# Side-chain swaps in a minibinder against a Mesorhizobium DUF982 protein

The target is a DUF982 domain-containing protein from Mesorhizobium.

Target sequence: MKTDVSFDRPVSVALGPSKNVLVNVASANQAAEVLFTKWPNRRGPRHLEARKMVMAALEDLSQSAAARKAFVEAAEEADILVDAGDQ

Starting binder: NFEEELIENGLGKRMSVEEIMDLLRILARFLYRYFKRKGSVDEEEVRKSMYDDFYDLALLLDTDDEEEKKKAMKEFEKLVDKLIKKIIKELQ

Folding the sequences together gives this model.
């Protein structure tokens, strides 16, 4: 059984205390790992929305675009977005 | 304030207790798989992730019914305890 939902395009974020670890996020599972275990201390409403949408996407493939969008917006909010992949 | 920002940005859709608990069950399954794959578990890290998400989602709760809230807290605590026991058992 498939337990992950792929994004149609990866999202690149900069993690770590000096934003020196580049991470490509290409699935709901990878997004959840970043959101729940590696997120910087700058948390706002879009971080909560991304957690909600990513959790929903882990159970429902039709939610992957919404989860990706919410993740991008959270990364912008936290100032860690490197490449949204939609340019 | 944070709650006002949620509402003003269209992010603050209110949630029922059951909707919140459904999301928390999904998080619990994700954390189970994550720590099982990792091969080790930090009980405090699991509790922190679950409790942080619970308290954040509770800000969106659509009820002021204290009895419903107490029941939800009890169910949540049981979920967290069961999750941790399941991970530890799997890693033995």
């Amino acid at each position: 059984m498939k337990t992950d939902v792929s994004f149609d395009r990866p999202v690149s974020v900069a993690l770590g205390p000096s934003k020196n670890v580049l991470v490509n996020v290409a699935s709901a599972n990878q997004a959840a790992e970043v959101l729940f275990t590696k997120w910087p201390n700058r948390r706002g409403p879009r971080h909560l929305e991304a957690r909600k949408m990513v959790m929903a996407a882990l159970e429902d493939l039709s939610q992957s675009a919404a989860a990706r969008k919410a993740f991008v917006e959270a990364a912008e909010e936290a100032d860690i977005l490197v490449d949204a992949g939609d340019q | 304030n944070f709650e006002e920002e949620l509402i003003e940005n269209g992010l603050g859709k209110r949630m029922s207790v059951e909707e919140i608990m459904d999301l928390l069950r999904i998080l619990a399954r994700f954390l189970y798989r994550y720590f099982k794959r990792k091969g080790s578990v930090d009980e405090e890290e699991v509790r922190k992730s679950m409790y942080d998400d619970f308290y954040d989602l509770a800000l969106l709760l659509d009820t002021d019914d204290e009895e419903e809230k107490k029941k939800a807290m009890k169910e949540f605590e049981k979920l967290v305890d069961k999750l941790i026991k399941k991970i530890i058992k799997e890693l033995q």

All structures and binding outcomes here are computed predictions, and none has been measured.

## The second helix and the surrounding fold

The first step puts aspartate in place of the binder's Asn9, lysine in place of Phe30 and histidine in place of Arg37. Phe30 rests against target Asn29, Ala32, Glu33 and Leu58, while Asn9 and Arg37 only graze target Arg46 and Asn29, respectively. Given these swaps, the binder is predicted to bind far worse, and no reliable pose emerges. Exchanging a well-packed ring for a charge is a plausible cause, though it is not tested alone.

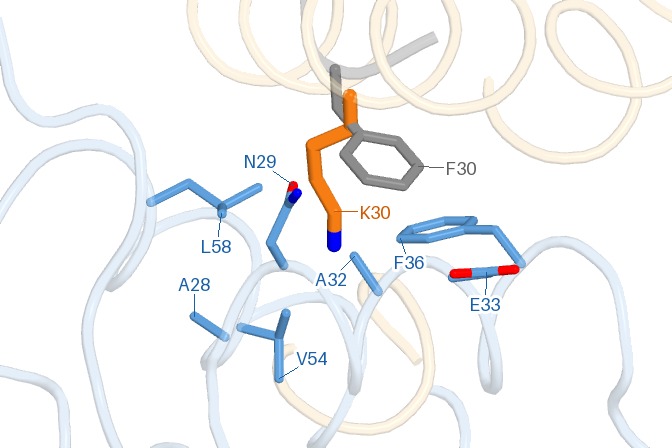
Lysine in place of Phe30, overlaid on the earlier pose near target Asn29, Ala32, Glu33 and Leu58, with the old side chain gray, the new one orange and target residues blue. Dashes in these pictures mark polar contacts in a single prediction; the text follows the consensus of the predictions, so the two can differ.

Next comes lysine in place of Glu66, a fourth-helix binder residue with no steady hold on the target. This variant is predicted to be a much weaker binder than the baseline, still the starting design. Lys66 makes no lasting contact either, and Phe30 even gains target Phe36, so the contacts leave the loss unexplained.

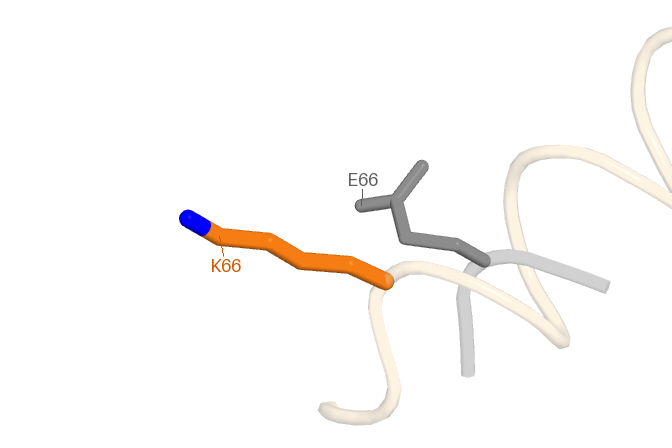
Lysine in place of Glu66, with the old binder overlaid on the new pose and no target residue close enough to draw.

In the same helix, leucine goes in place of Phe76, which also lacks a steady target contact. Predicted binding is on par with the baseline, and the swap is not kept. Leu76 stays off the interface, and although binder Leu23 loses target Met55 and binder Leu60 loses target Lys52, the smaller hydrophobic residue seems tolerated.

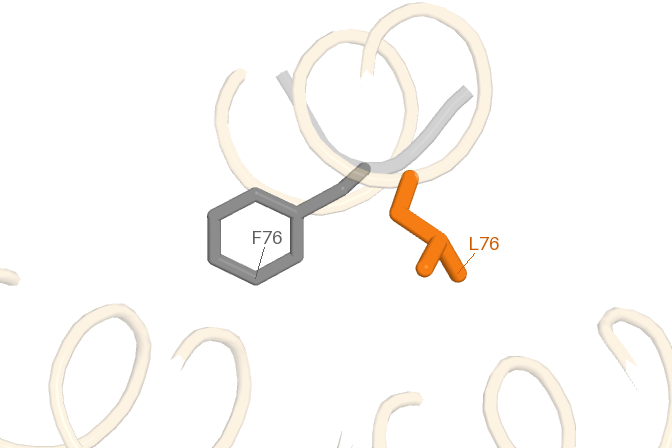
Leucine in place of Phe76, with the old binder overlaid on the new pose and no target residue within drawing range.

The following step has arginine in place of Phe2, phenylalanine in place of Tyr34 and glutamate in place of Asp52. Phe2 covers target Gly44 and Pro45, Tyr34 meets target Glu33 and Thr37, and Asp52 brushes target Arg51. The computed outcome is strongly negative for binding, with no dependable pose. Arginine may suit the glycine–proline surface poorly, but any of the three could contribute.

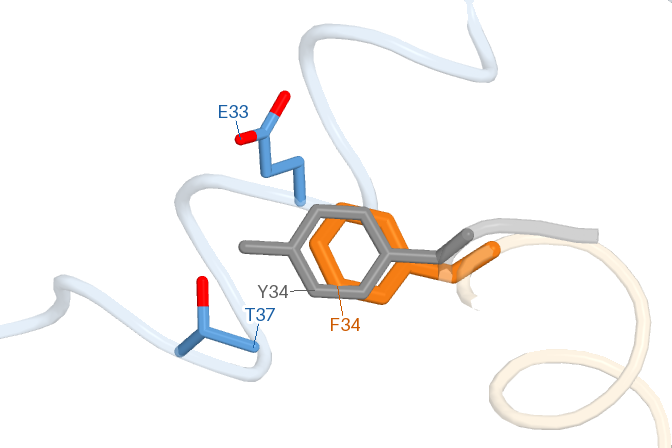
Phenylalanine in place of Tyr34, beside target Glu33 and Thr37.

Another step combines serine in place of Asn9, asparagine in place of Asp22 and tryptophan in place of Phe30. Asn9 skims target Arg46, Asp22 has no steady partner, and Phe30 occupies the patch around target Ala32. So altered, the binder is predicted to bind better, and it becomes the baseline. Ser9 and binder Glu5 now meet target Pro45, and Asn22 grazes target Leu61. Trp30 hydrogen-bonds to target Asn29 and lies against Ala32, Glu33, Phe36 and Met55. An indole offers both a broad face and a hydrogen-bond donor, which may suit this partly polar patch, although the three swaps share the credit.

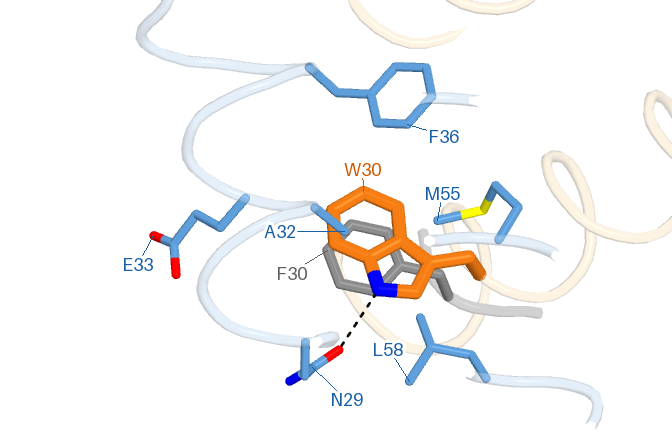
Tryptophan in place of Phe30, among target Asn29, Ala32, Glu33, Phe36, Met55 and Leu58.

## The first helix, its loop and neighbouring contacts

Glutamine is tried in place of Leu11, a binder loop residue lying against target Pro45 and Arg46. The variant is modelled as a far weaker binder. Gln11 holds no steady contact, binder Phe2 loses target Pro45 and Leu48, and binder Glu5 loses Pro45 too. Leucine's nonpolar bulk probably helps seat this whole end of the binder.

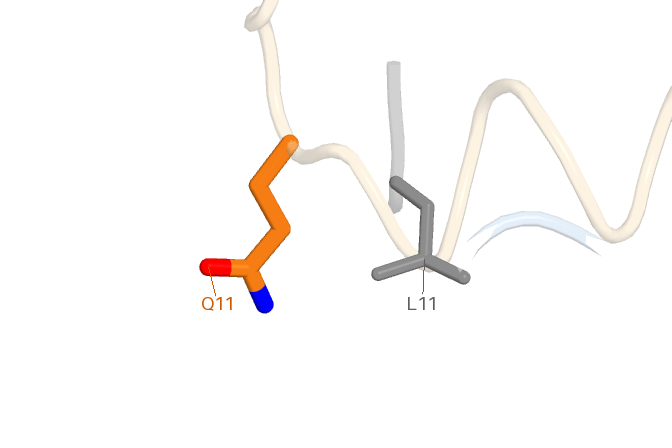
Glutamine in place of Leu11, with the old binder overlaid on the new pose and no target residue near enough to show.

Alanine then goes in place of Leu60, which only lightly touches target Leu48 and Lys52 from the third helix. Predicted binding is much worse than the baseline's. Ala60 loses those contacts, and although binder Ser49 gains a hydrogen bond to the backbone of target Phe36, binder Phe2 parts from target Gly44, Pro45 and Leu48. Leu60 may therefore support the neighbouring packing.

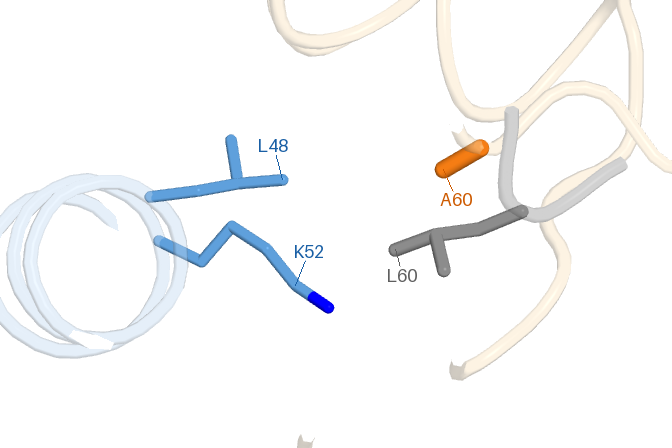
Alanine in place of Leu60, near target Leu48 and Lys52.

The next step puts isoleucine in place of both Phe2 and Leu23, and leucine in place of Ile26. Phe2 spans target Gly44, Pro45 and Leu48, Leu23 skims target Lys52, and Ile26 meets target Met55 and Glu59. The computed effect on binding is sharply negative. Ile23 settles against Lys52 and Leu26 keeps only Glu59, while Ile2 has no steady partner. Losing the ring is a reasonable suspect, since hydrophobicity alone does not preserve its contacts.

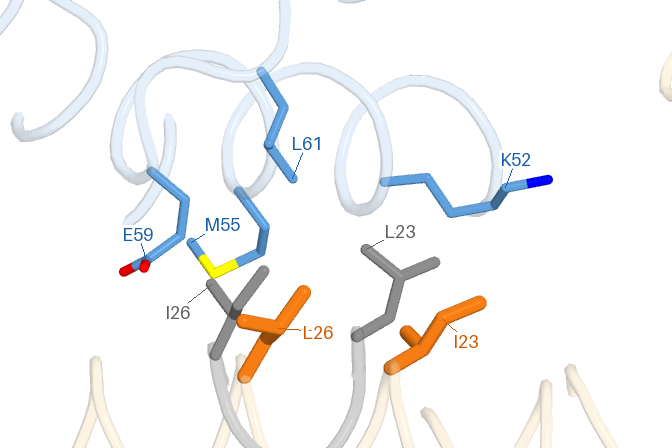
Leucine in place of Ile26 and isoleucine in place of Leu23, near target Lys52, Met55 and Glu59.

Aspartate in place of Ser9 is paired with methionine in place of Leu11. Both original residues touch target Pro45, and Leu11 also reaches target Arg46. With this pair, the binder is expected to bind worse. Asp9 hardly reaches Pro45, Met11 retains only Arg46, and binder Phe2 loses target Leu48. Thinner coverage of the proline may be the cost.

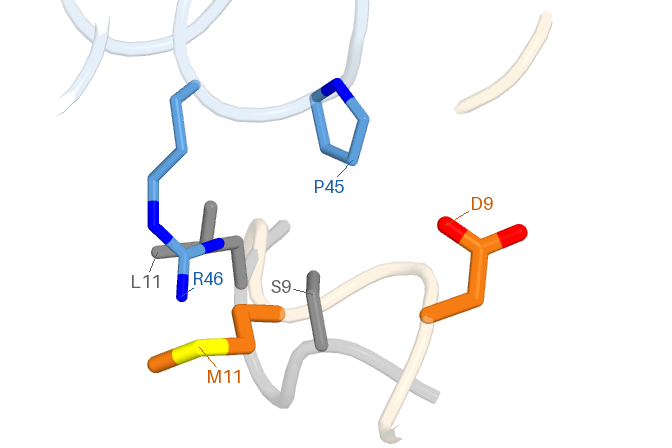
Methionine in place of Leu11 and aspartate in place of Ser9, beside target Pro45 and Arg46.

Tryptophan is then tested alone in place of Phe2, the ring over target Gly44, Pro45 and Leu48. The result is a weaker predicted binder. Trp2 keeps all three partners and adds target Arg43, so lost contact cannot be the explanation; the larger ring may simply fit less comfortably.

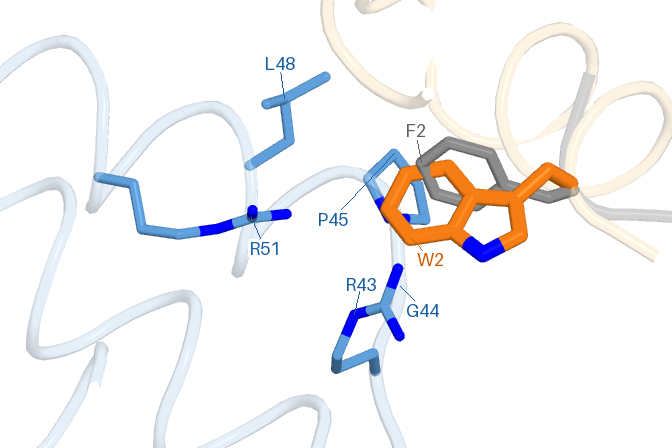
Tryptophan in place of Phe2, with target Arg43, Gly44, Pro45 and Leu48.

A further step has tyrosine in place of Ser9, next to target Pro45, and asparagine in place of Ile26, next to target Met55 and Glu59. Modelled binding falls below the baseline's. Tyr9 still meets Pro45, but binder Leu11 loses target Pro45 and Arg46, and Asn26 retains only Glu59. Crowding by tyrosine and the loss of a nonpolar side chain at 26 are both possible causes.

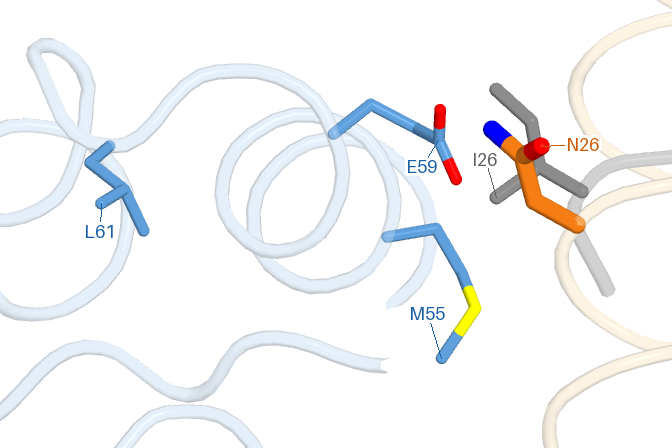
Asparagine in place of Ile26, near target Met55, Glu59 and Leu61.

## The charged contacts and aromatic sites

Leucine goes in place of Arg29, and isoleucine in place of Asp56. Binder Arg29 forms a salt bridge with target Glu59, while Asp56 pairs with target Arg43 and Arg51 and touches Leu48. The computed outcome is heavily negative for binding, and the pose becomes uncertain. Neither hydrocarbon side chain can offset the target's charges, which probably matters at one or both sites.

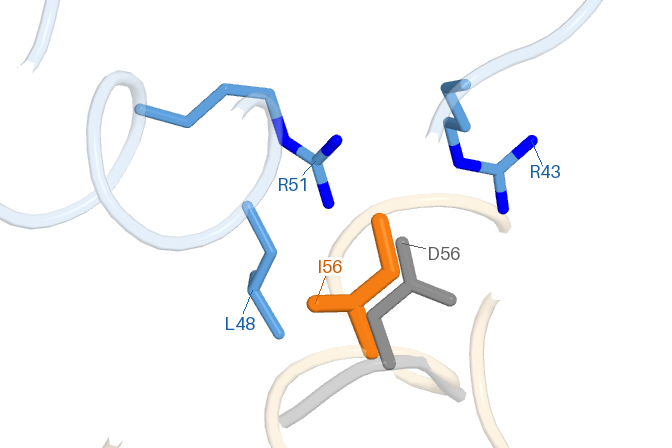
Isoleucine in place of Asp56, overlaid on the earlier pose near target Arg43, Leu48 and Arg51.

The next step introduces tyrosine in place of both Ile26 and Trp30, with glutamate in place of Asp52. Ile26 and Trp30 share target Met55, Trp30 also hydrogen-bonds to target Asn29, and Asp52 now forms a salt bridge with target Arg43. Given these swaps, the binder is predicted to bind much worse, and it finds no trustworthy placement. Two reshaped neighbours could spoil the packing, but the longer acid cannot be cleared.

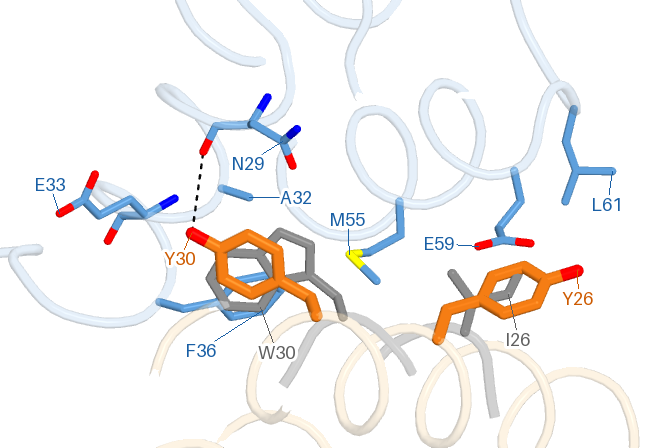
Tyrosine in place of both Trp30 and Ile26, near target Asn29, Phe36, Met55 and Glu59.

Tyrosine in place of Phe2 adds just a hydroxyl to the ring covering target Gly44, Pro45 and Leu48. This variant is expected to be a weaker binder than the baseline. Tyr2 keeps only Gly44, binder Glu5 loses Pro45, and binder Asp52 no longer packs against target Arg43. The site appears to prefer a ring of phenylalanine's size with no polar group.

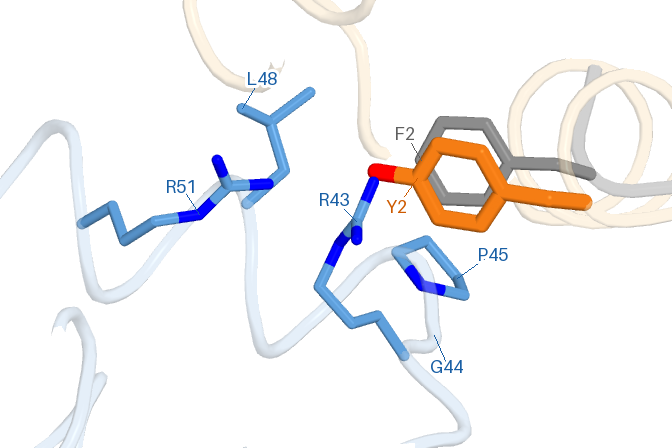
Tyrosine in place of Phe2, with target Arg43, Gly44, Pro45 and Leu48.

Tryptophan in place of Phe2 returns, alongside alanine in place of Asp56 and arginine in place of Leu57. All three original residues touch target Leu48; Asp56 also bridges target Arg43 and Arg51, and Leu57 meets target Lys52. Predicted binding is far below the baseline's, with no credible pose. Tryptophan alone costs less, so removing an acid and adding a base beside this positive surface probably deepens the loss.

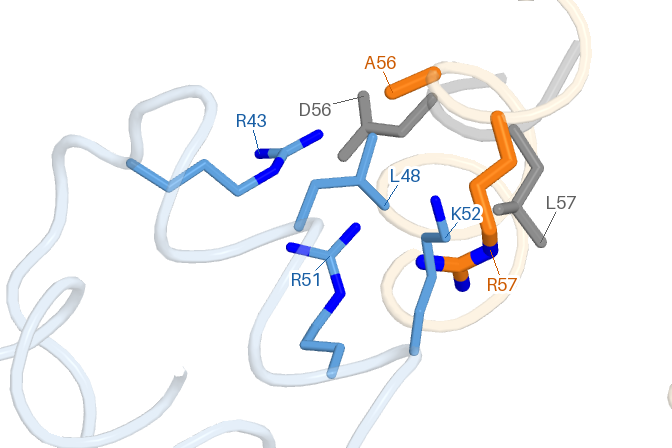
Arginine in place of Leu57 and alanine in place of Asp56, overlaid on the earlier pose near target Arg43, Leu48, Arg51 and Lys52.

## The surface around target Phe36 and the rim

Threonine goes in place of the binder's Asp53, a salt-bridge partner of target Arg51. The computed outcome is positive for binding, and the swap enters the baseline. Thr53 hydrogen-bonds to Arg51, binder Trp30 trades target Met55 for Thr37 and Leu58, and binder Ser49 bonds to the backbone of target Phe36. With Asp56 already pairing with Arg51, a neutral residue may be easier to bury here than another acid.

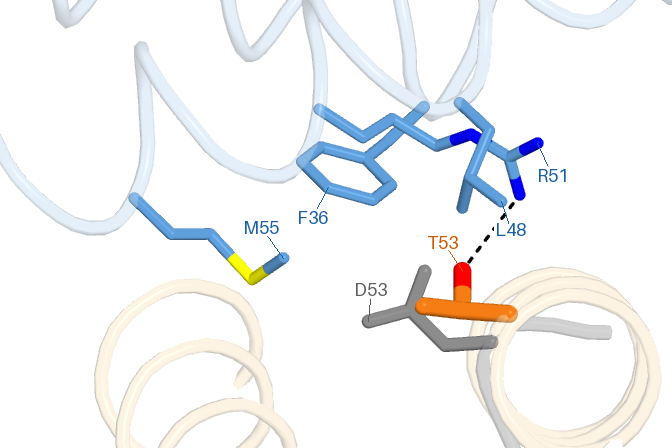
Threonine in place of Asp53, among target Phe36, Leu48, Arg51 and Met55.

Leucine is now tried alone in place of Ile26, against target Met55 and Glu59. With it, the binder is expected to bind no differently, and isoleucine stays. Leu26 keeps only Glu59, while binder Trp30 regains Met55 and gives up target Thr37 and Leu58, perhaps compensating. This suggests that the swaps at 2 and 23 account for the earlier loss involving Leu26.

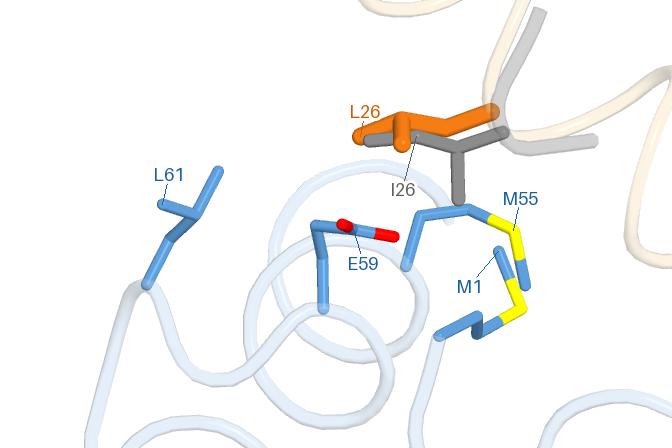
Leucine in place of Ile26, near target Met55, Glu59 and Leu61.

Asparagine in place of Arg33, which has no steady target partner, accompanies isoleucine in place of Ser49, which bonds to the backbone of target Phe36. The variant is a stronger predicted binder and becomes the baseline. Asn33 remains out of contact, whereas Ile49 rests against Phe36. Binder Met15 gains target Lys52, and binder Leu60 gains target Leu48 and Lys52, though Thr53 loses its hydrogen bond. Nonpolar packing may be worth more here than the hydrogen bonds it replaces, but Asn33 could contribute indirectly.

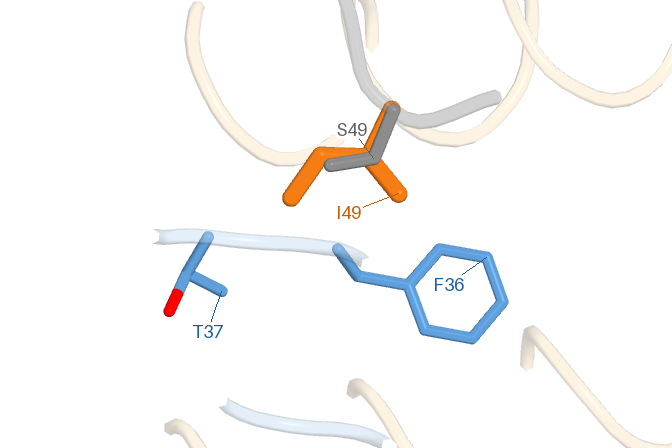
Isoleucine in place of Ser49, beside target Phe36 and Thr37.

Another step has lysine in place of Glu5, arginine in place of Lys13 and methionine in place of Glu45. Glu5 touches target Pro45, while Lys13 and Glu45 merely brush target Lys52 and Thr37, respectively. Computed binding matches the baseline's, so the swaps are left out. Lys5 and Arg13 repeat the old contacts and Met45 leans more fully on Thr37, suggesting a tolerant rim, unless opposing effects cancel.

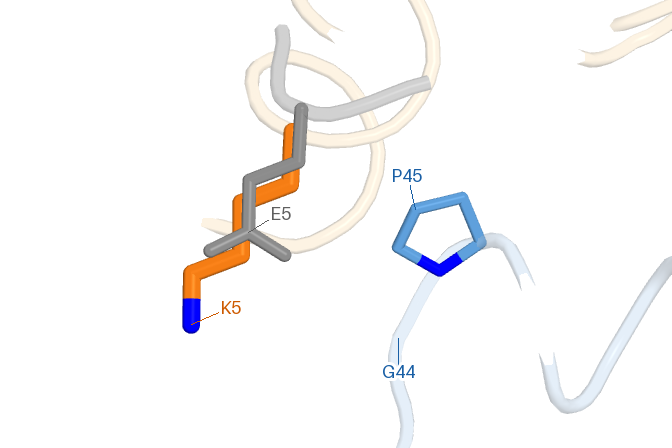
Lysine in place of Glu5, beside target Gly44 and Pro45.

## What the target wants from a binder

The best design carries Ser9, Asn22, Trp30, Asn33, Ile49 and Thr53. It has a confidently modelled interface and is predicted to bind far better than the starting design.

Final binder: NFEEELIESGLGKRMSVEEIMNLLRILARWLYNYFKRKGSVDEEEVRKIMYDTFYDLALLLDTDDEEEKKKAMKEFEKLVDKLIKKIIKELQ

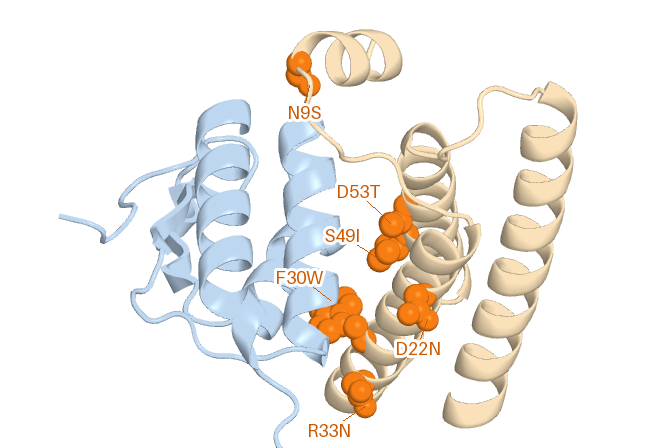
The final complex, with the target pale blue, the binder pale orange and side chains that differ from the start as orange spheres.

Around target Gly44, Pro45 and Leu48, the predictions favor phenylalanine at binder position 2 and leucine at 11, with a small serine at 9. Around target Phe36 and Met55, they favor tryptophan at 30, isoleucine at 49 and isoleucine or leucine at 26, although the first two arrive with other swaps. Binder Leu23, Leu27 and Tyr34 complete this surface, and Leu57 and Leu60 cover target Leu48 and Lys52.

The favored designs retain binder Arg29 opposite target Glu59 and binder Asp56 opposite target Arg43 and Arg51, but prefer neutral threonine to aspartate at 53. The predictions argue against enlarging or adding a hydroxyl to the ring at 2, making 11 polar, trimming 60 to alanine, or placing positive charge along the third helix's contact face. They also disfavor lysine at 66, even though that position makes no steady contact with the target.